The site on this target, an acyl-CoA thioesterase domain-containing protein from Frankia, poses a problem of covering nonpolar surface without stranding polar groups. Its helices present mostly aliphatic side chains, while the neighboring loop and strand expose groups that can hydrogen bond. All structures and binding outcomes here come from computation, not experiment.

Target sequence: MGTQSAETTDARAGEAPKQRASTQDQVDAVPVPGQCTLSELLAVLDLGGDVPPVPARCLPSTHGGVLGAQLLGQQIVLAERMTPNKITHSLQTVFMRPGDCRQPVWIDVERLAHGRSIDSLALTFRQDSLQICRADVMLRSPEPDFLRLRSTESDFLGPQHASP

Starting 71-residue minibinder: MPLRVSPEPSDNPSVKRYRVTHEGRDRILVIVRLSAGYWLVFLEPDDDGVRQALVVAEGDDVEAILDRLAR

Co-folded model of the target and the binder:
């Protein structure tokens, strides 16, 4: 049997195989972001902290940024936690930066208005000094459902809504 | 397009689970109630590597959410 010790590395006859398939290595080295379980989903909705700024974890994402749906869910959960006798009536969010899903977000809460029927909150999501998104949340008292059956458009459409 | 939907058990009253069949493929759809009119809709990834989906949806109830997804 002739042995050629070519540097002997016979050359990698069985090439560390597939190591050269760097695509697979890239996949293995970077977990598939964006794969989450129901437990992880519920956990990021289970917001910590009683006093703003409130810390919140992020779900993994394939693009590395913070998932918009996560942020929207966290806005609703936190707004209702801060306003326990009202429910979310409307939500408007401006997304400013993608963020980094490997870092927590910190949520500042400002109550803009507090009334019998309506509360308004402003929520600011930050990582370090960067704003990720800003949300305006309007919450209203839960009215008996029969009011929806009694009201028609004509009852709601009057000049009084145009007057501040 | 028959999107077939059948309920699956869930012990959490804020979480509804459905088996959804589309084009012969079964997936689990999870709907989490966030509030009276807002829901978190999570489509679990399947074994074939089809990616998950996650959205927040507005709707009066789960039936309204399911009807919208079926369109």
């Amino acid at each position: 049997m002739g042995t050629q010790s070519a540097e002997t590395t016979d050359a990698r006859a069985g090439e560390a195989p597939k190591q050269r398939a760097s695509t697979q290595d890239q996949v293995d080295a970077v977990p598939v972001p964006g794969q989450c379980t129901l437990s992880e989903l519920l956990a990021v909705l289970d917001l910590g902290g009683d006093v703003p700024p409130v810390p919140a974890r992020c779900l993994p994402s394939t693009h590395g940024g913070v998932l918009g749906a996560q942020l929207l869910g966290q806005q609703i959960v936190l707004a209702e936690r801060m306003t326990p006798n009202k429910i979310t009536h409307s939500l408007q969010t401006v997304f400013m930066r993608p963020g980094d899903c490997r870092q927590p977000v910190w949520i500042d809460v400002e109550r803009l208005a507090h009334g019998r029927s309506i509360d308004s909150l402003a929520l600011t999501f930050r990582q370090d000094s960067l704003q990720i998104c800003r949300a305006d949340v309007m919450l209203r008292s839960p009215e008996p459902d029969f009011l929806r059956l009694r009201s028609t458009e004509s009852d709601f459409l009057g000049p009084q809504h145009a007057s501040p | 397009m028959p999107l077939r939907v059948s309920p699956e058990p869930s012990d959490n009253p804020s979480v509804k689970r459905y088996r959804v069949t589309h084009e012969g493929r079964d997936r689990i759809l999870v709907i989490v109630r966030l509030s009276a009119g807002y829901w978190l809709v999570f489509l679990e990834p399947d074994d074939d590597g089809v990616r998950q989906a996650l959205v927040v949806a507005e709707g009066d109830d789960v039936e309204a959410i399911l009807d919208r997804l079926a369109r």

The binder lays a β-sheet across the site. Its V15, V30, V32, L34, L40, L54 and V56 face the target helices bearing L38, L41, L42, L45, A69, L72, G73 and I76. On one flank, binder A36 and Y38 meet target I87 and T88; on the other, binder F42, P45 and Q52 meet the target loop from Q35 to T37. Each round mutates the working design, the best so far, and is compared with it.

## Round 1: L34→W/Q52→Y

The L34→W/Q52→Y variant has far lower predicted affinity than the working design. Binder L34, on strand 3, sits against target L45, G73 and I76, while binder loop residue Q52 hydrogen bonds to the backbone of target C36. The variant cannot be placed reliably. Crowding by tryptophan or loss of the glutamine amide could be responsible.

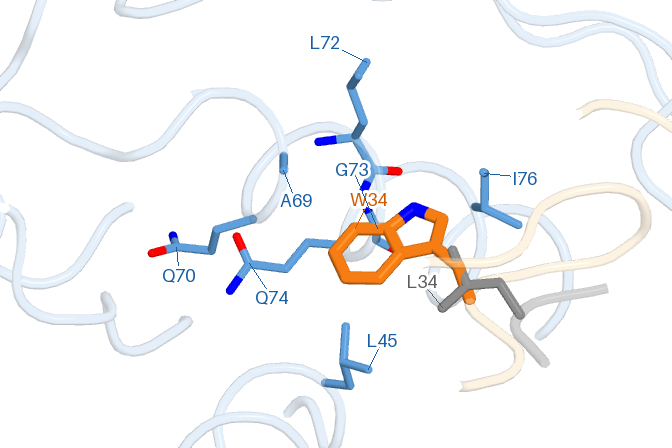
L34→W is laid onto the earlier pose near target L45, G73 and I76, with the old side chain gray, the new one orange and target residues blue. In every panel, a dashed line is a polar contact in that particular model; only those that persist from model to model count as bonds in the text.

## Round 2: S35→V

S35→V counts as a large loss for predicted binding. Binder S35, on strand 3, only grazes target I76, E80 and T88, yet with valine no dependable binding mode emerges. Such light contacts explain little, though a small hydroxyl side chain may suit the neighborhood of the E80 carboxylate better than a branched hydrocarbon.

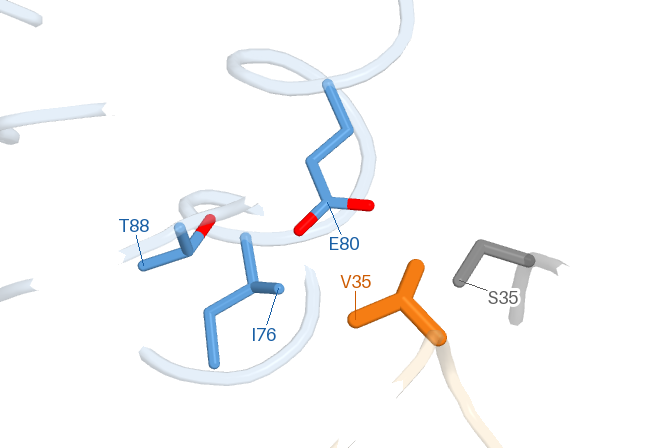
S35→V is shown with target I76, E80 and T88.

## Round 3: V15→W/Y38→L

The V15→W/Y38→L variant's affinity is expected to sink far below that of the working design. Binder V15, on strand 2, touches target L42, and binder Y38, on strand 4, lies against target I76 and T88. The new contacts are uncertain. Tryptophan may overfill the first position, or leucine may cover too little at the second.

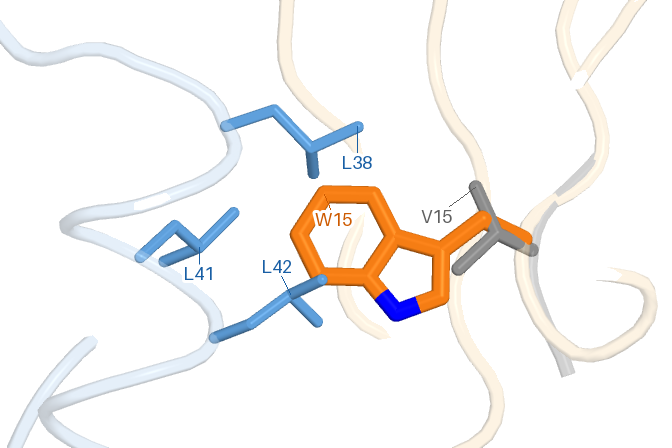
V15→W is superimposed on the earlier pose beside target L38, L41 and L42.

## Round 4: Y38→R/Q52→P

With Y38→R/Q52→P, the binder is predicted to bind much worse. No reliable complex replaces the one in which binder Y38 covers target I76 and binder Q52 bonds to target C36. Arginine would bring charge to a partly nonpolar patch, and proline has no side-chain amide, so either mutation could be at fault.

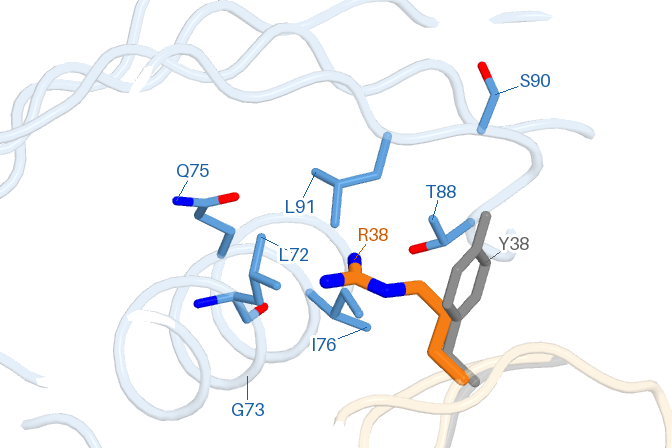
Y38→R is laid onto the earlier pose near target L72, I76, T88 and L91.

## Round 5: L40→R/L54→F

Following L40→R/L54→F, the modelled complex is far less stable. Binder L40, on strand 4, rests on target L41 and L45, and binder L54, on strand 5, meets target L41 and A69. The variant's position is unresolved. Burying arginine among leucines is probably costly, and the rigid phenyl ring may also fit poorly.

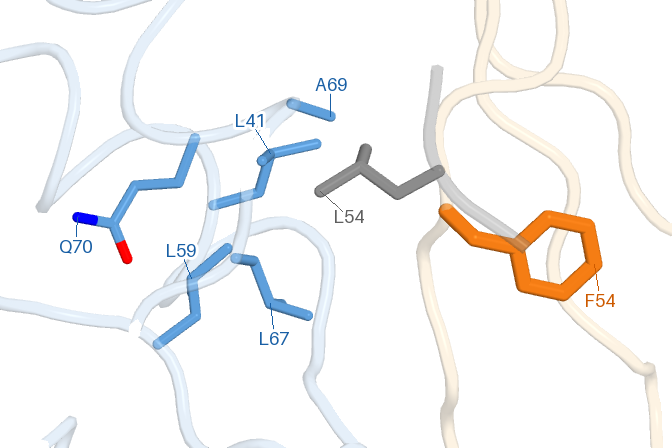
L54→F is overlaid on the earlier pose with target L41, L59, L67 and A69.

## Round 6: F42→R/V56→I

When F42→R/V56→I is present, the binder's hold is predicted to loosen greatly. Binder F42, on strand 4, contacts target C36, T37 and L41, while binder V56, on strand 5, contacts target A69 and L72. No trustworthy arrangement is found for the variant. Exchanging a ring for a charge is the more drastic change, but the added bulk of isoleucine cannot be excluded as a cause.

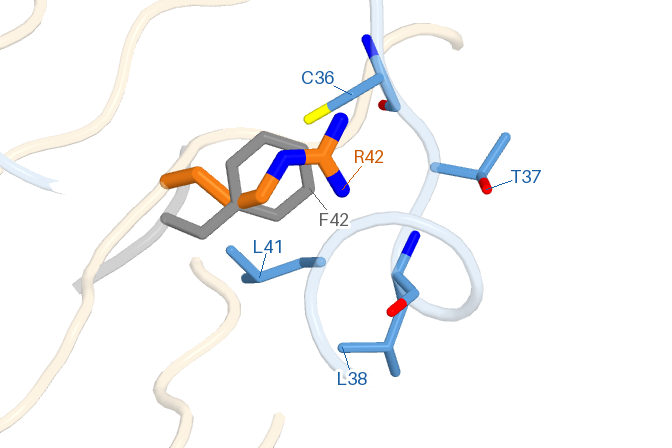
F42→R is laid onto the earlier pose beside target C36, T37, L38 and L41.

## Round 7: S35→N/Y38→H

The S35→N/Y38→H variant has much lower computed affinity. Binder S35 and Y38 both lie by target I76 and T88, and their replacements cannot be located with confidence. Asparagine needs more room than serine, and histidine offers less nonpolar surface than tyrosine; either may unsettle this flank.

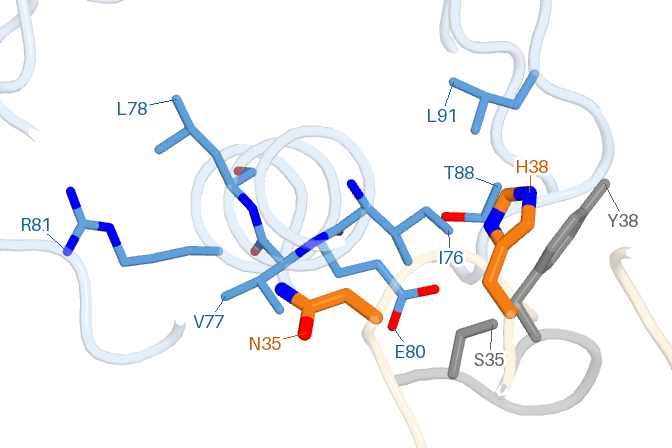
S35→N/Y38→H is superimposed on the earlier pose near target I76, E80 and T88.

## Round 8: S35→V/P45→Y

S35→V/P45→Y amounts to a large setback for predicted binding. Binder P45, in a loop, leans on target Q35, and binder S35 lies near target E80; the variant has no well-defined placement. Because S35→V alone is very damaging in round 2, this result says little about tyrosine at position 45.

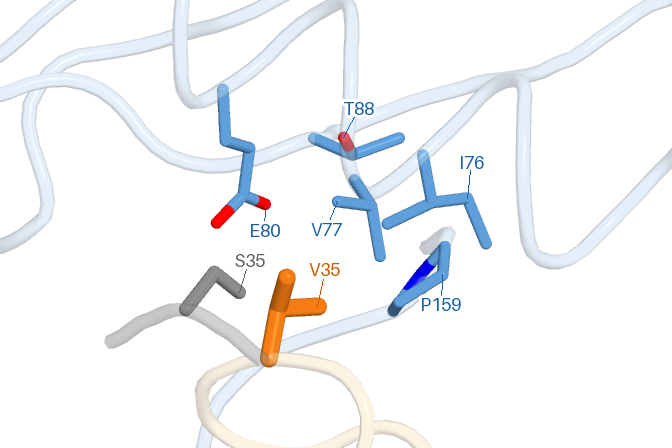
S35→V is shown with target I76, V77, E80 and T88.

## Round 9: L54→I

The L54→I variant's affinity is expected to rise above that of the working design, and the mutation is carried forward. Binder L54 touches target L41 and A69, whereas I54 retains only A69, so the contacts do not explain the gain. One possibility is that β-branched isoleucine, which favors extended backbones, steadies strand 5.

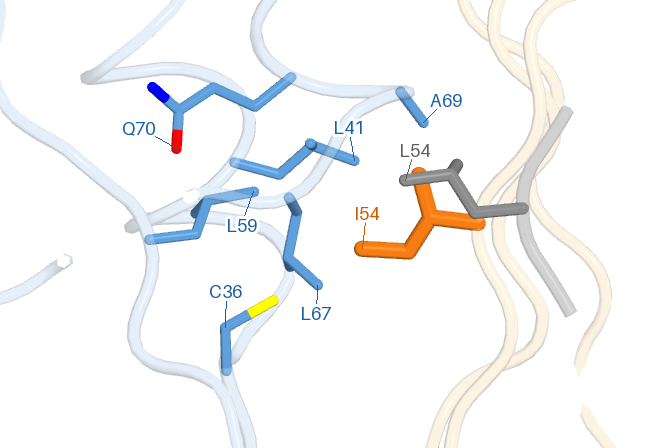
L54→I is shown with target L41, L67 and A69.

## Round 10: Y38→W/F42→Y

With Y38→W/F42→Y, the binder ends up binding much worse in the prediction, and neither mutation is retained. It adopts a different pose. Binder W38 keeps the contacts with target I76 and T88 and adds a hydrogen bond to the T88 backbone. Binder F42, however, now touches target C36, T37, L38 and L41 in the working design, and Y42 keeps only L41. The lost packing may outweigh the new bond.

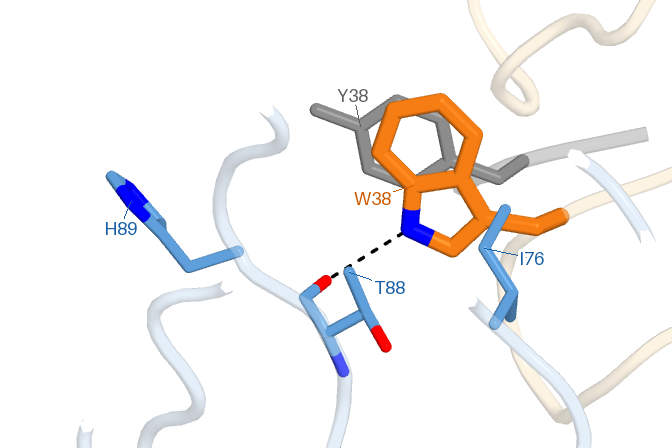
Y38→W is shown near target I76, T88 and H89, with the old binder laid onto the new pose.

## Round 11: V32→I/Y38→W

Following V32→I/Y38→W, the modelled complex is more stable, and both mutations join the working design. The pose shifts. On strand 3, binder V32 touches only target L42, while the longer I32 also reaches L41. Binder W38 again preserves tyrosine's packing against target I76 and T88 and bonds to the T88 backbone, presumably through its indole NH. Both changes plausibly help, but neither is tested alone.

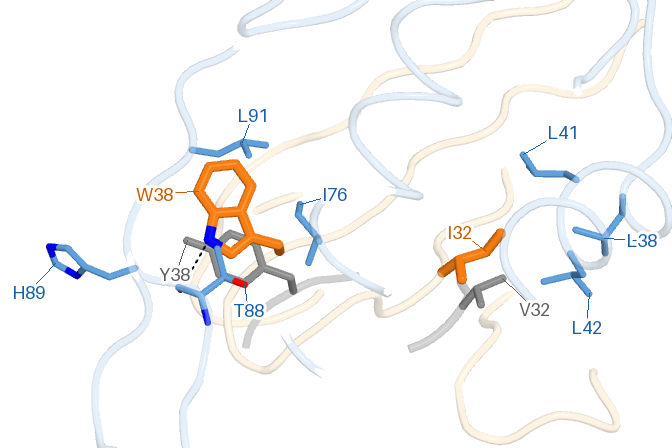
V32→I/Y38→W is shown with target L41, L42, I76 and T88.

## Round 12: A36→P

With A36→P present, the binder's predicted hold stays about the same, and alanine is kept. Either residue in this binder loop rests against target I87. The pose shifts and binder L34 loses contact with target L45, which may offset any benefit from a stiffer loop.

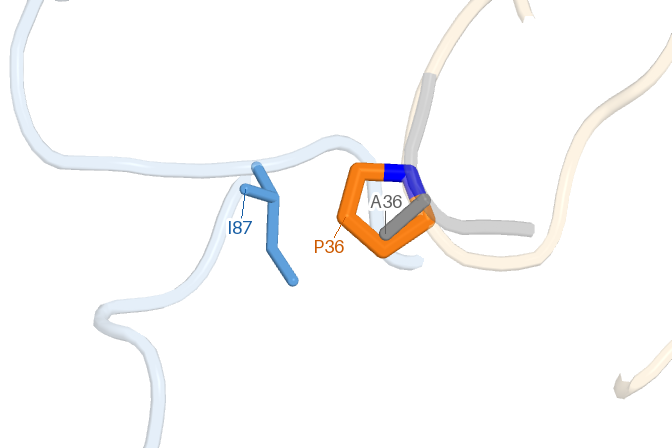
A36→P is shown beside target I87.

## Round 13: A36→G/R68→M

The A36→G/R68→M variant has far lower predicted affinity. Binder A36 touches target I87, whereas binder R68, on the helix, makes no persistent target contact. The variant yields no reliable pose. Glycine removes the contacting methyl group and may loosen the loop, although replacing arginine could also disturb the binder's own fold.

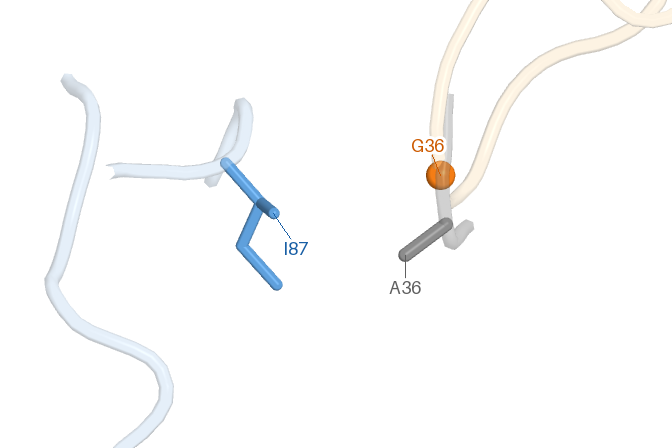
A36→G is laid onto the earlier pose beside target I87.

## Round 14: F42→Y/D46→T

F42→Y/D46→T counts as a gain for predicted binding, and both mutations are carried forward. In a shifted pose, binder Y42 keeps the ring contacts with target L38 and L41, and trades packing against C36 and T37 for a hydrogen bond to the C36 backbone. Binder loop position 46 has no lasting target contact before or after, though it may act indirectly. The contrast with round 10, which lacks I32 and T46, suggests that the value of Y42 depends on its surroundings.

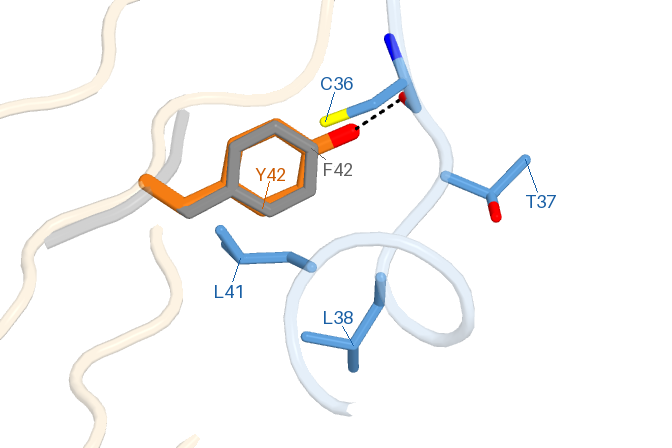
F42→Y is shown with target C36, T37, L38 and L41.

## Round 15: S35→F/R51→T

The S35→F/R51→T variant's affinity is expected to fall far below that of the working design. By this stage binder S35 hydrogen bonds to target E80, while binder loop residue R51 only brushes target Q35 and T62. The variant's contacts cannot be assigned. Phenylalanine would remove that bond and put a bulky ring beside the carboxylate, a likely but unisolated cause.

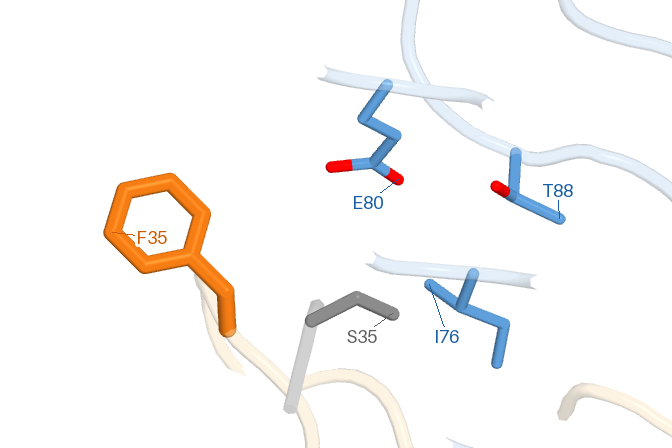
S35→F is shown with target I76, E80 and T88.

## Round 16: V30→L

With V30→L, the binder is predicted to bind much worse. Binder V30, on strand 3, sits against target L38, but L30 makes only glancing contact with target L38 and L41 in a different pose. The longer side chain, branched farther from the backbone, apparently cannot seat as valine does despite being similarly nonpolar.

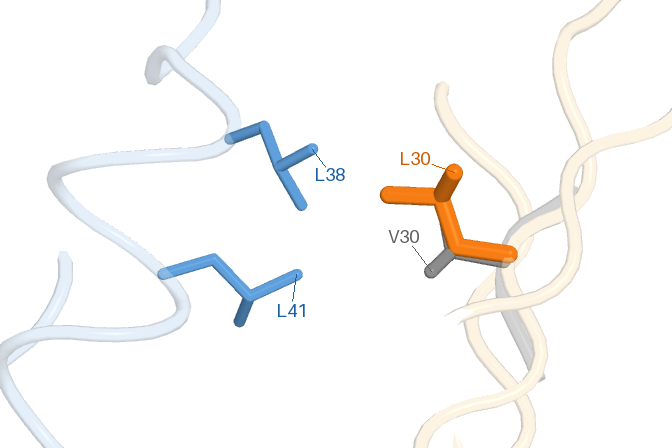
V30→L is shown near target L38 and L41, with the old binder laid onto the new pose.

## Round 17: L40→F/Y42→K

Following L40→F/Y42→K, the computed complex is far less stable. Binder F40 keeps leucine's contacts with target L41 and L45 and adds A69 and Q70. Binder K42 still bonds to the target C36 backbone and lies along C36 and L41, but gives up L38. As the pose shifts, binder V30 also leaves target L38, and binder Q52 loses its backbone hydrogen bond to target Q35. The added contacts seem not to repay these losses.

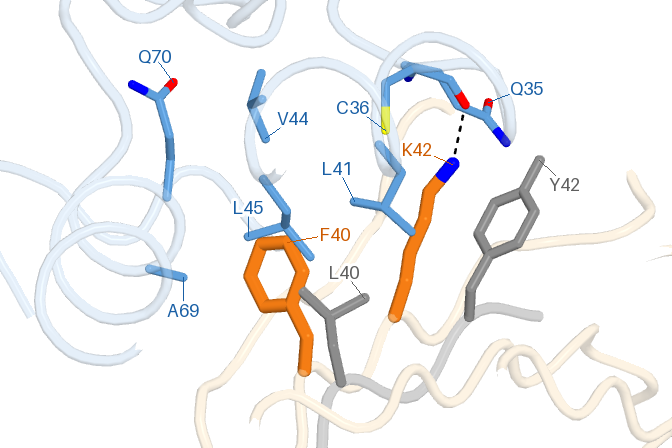
L40→F/Y42→K is shown with target Q35, C36, L41, L45, A69 and Q70.

## Round 18: L34→V/S35→N

When L34→V/S35→N is present, the binder's hold is expected to loosen sharply. Binder L34 spans target L45, G73 and I76, and binder S35 bonds to target E80; no dependable complex emerges after mutation. Valine may be too short to bridge the helices, and asparagine, although polar, may not reproduce serine's geometry.

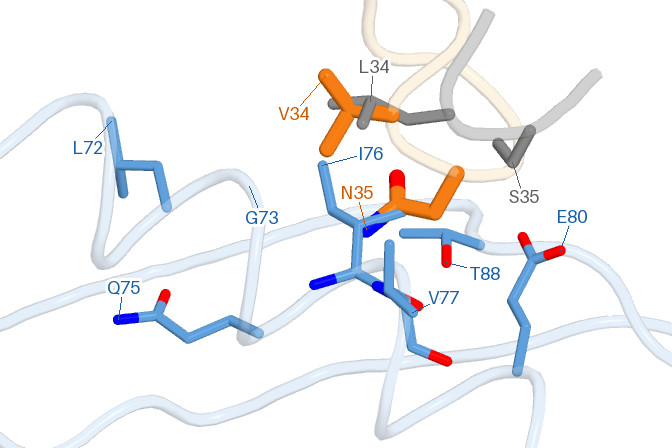
L34→V/S35→N is laid onto the earlier pose near target G73, I76 and E80.

## The resulting design

The best design is that of round 14. It carries V32→I/Y38→W/F42→Y/D46→T/L54→I, has a confidently modelled interface, and is predicted to bind far better than the start.

Final sequence: MPLRVSPEPSDNPSVKRYRVTHEGRDRILVIIRLSAGWWLVYLEPTDDGVRQAIVVAEGDDVEAILDRLAR

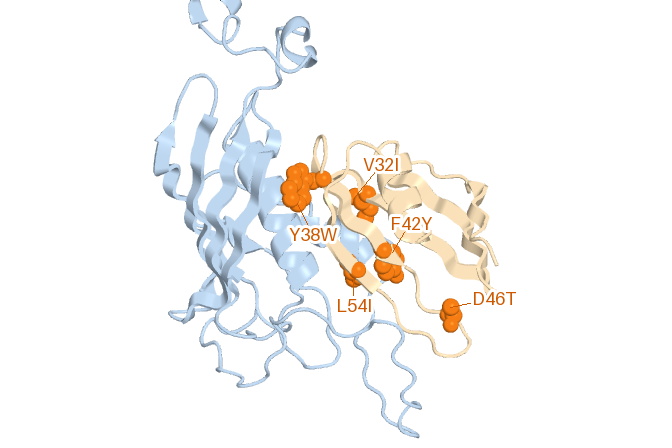
The whole final complex is shown with the target pale blue, the binder pale orange and side chains that differ from the start as orange spheres.

## What the predictions favor

At the center, the predictions favor closely fitted aliphatic side chains. Binder V15, V30 and I32 cover target L38, L41 and L42; binder L34 and L40 cover target L41, L45, G73 and I76; and binder I54 and V56 cover target A69 and L72. Shape matters alongside hydrophobicity, since leucine fares worse than valine at position 30 and worse than isoleucine at 54.

At the flanks, they favor aromatic residues that both pack and hydrogen bond to the target backbone: binder W38 at target T88 and binder Y42 at target C36, a pair that succeeds here only with I32 and T46 also present. Binder S35 supplies a small hydroxyl partner for target E80, and binder Q52 bonds to target Q35 and C36. Alanine or proline at binder position 36 serves against target I87.

The predictions most directly disfavor valine at binder position 35 and leucine at 30. Paired mutations also argue, less certainly, against large rings at 15, 34, 35, 40 or 54, positive charge at 38, 40 or 42, asparagine at 35, and smaller side chains at 34, 36 or 38.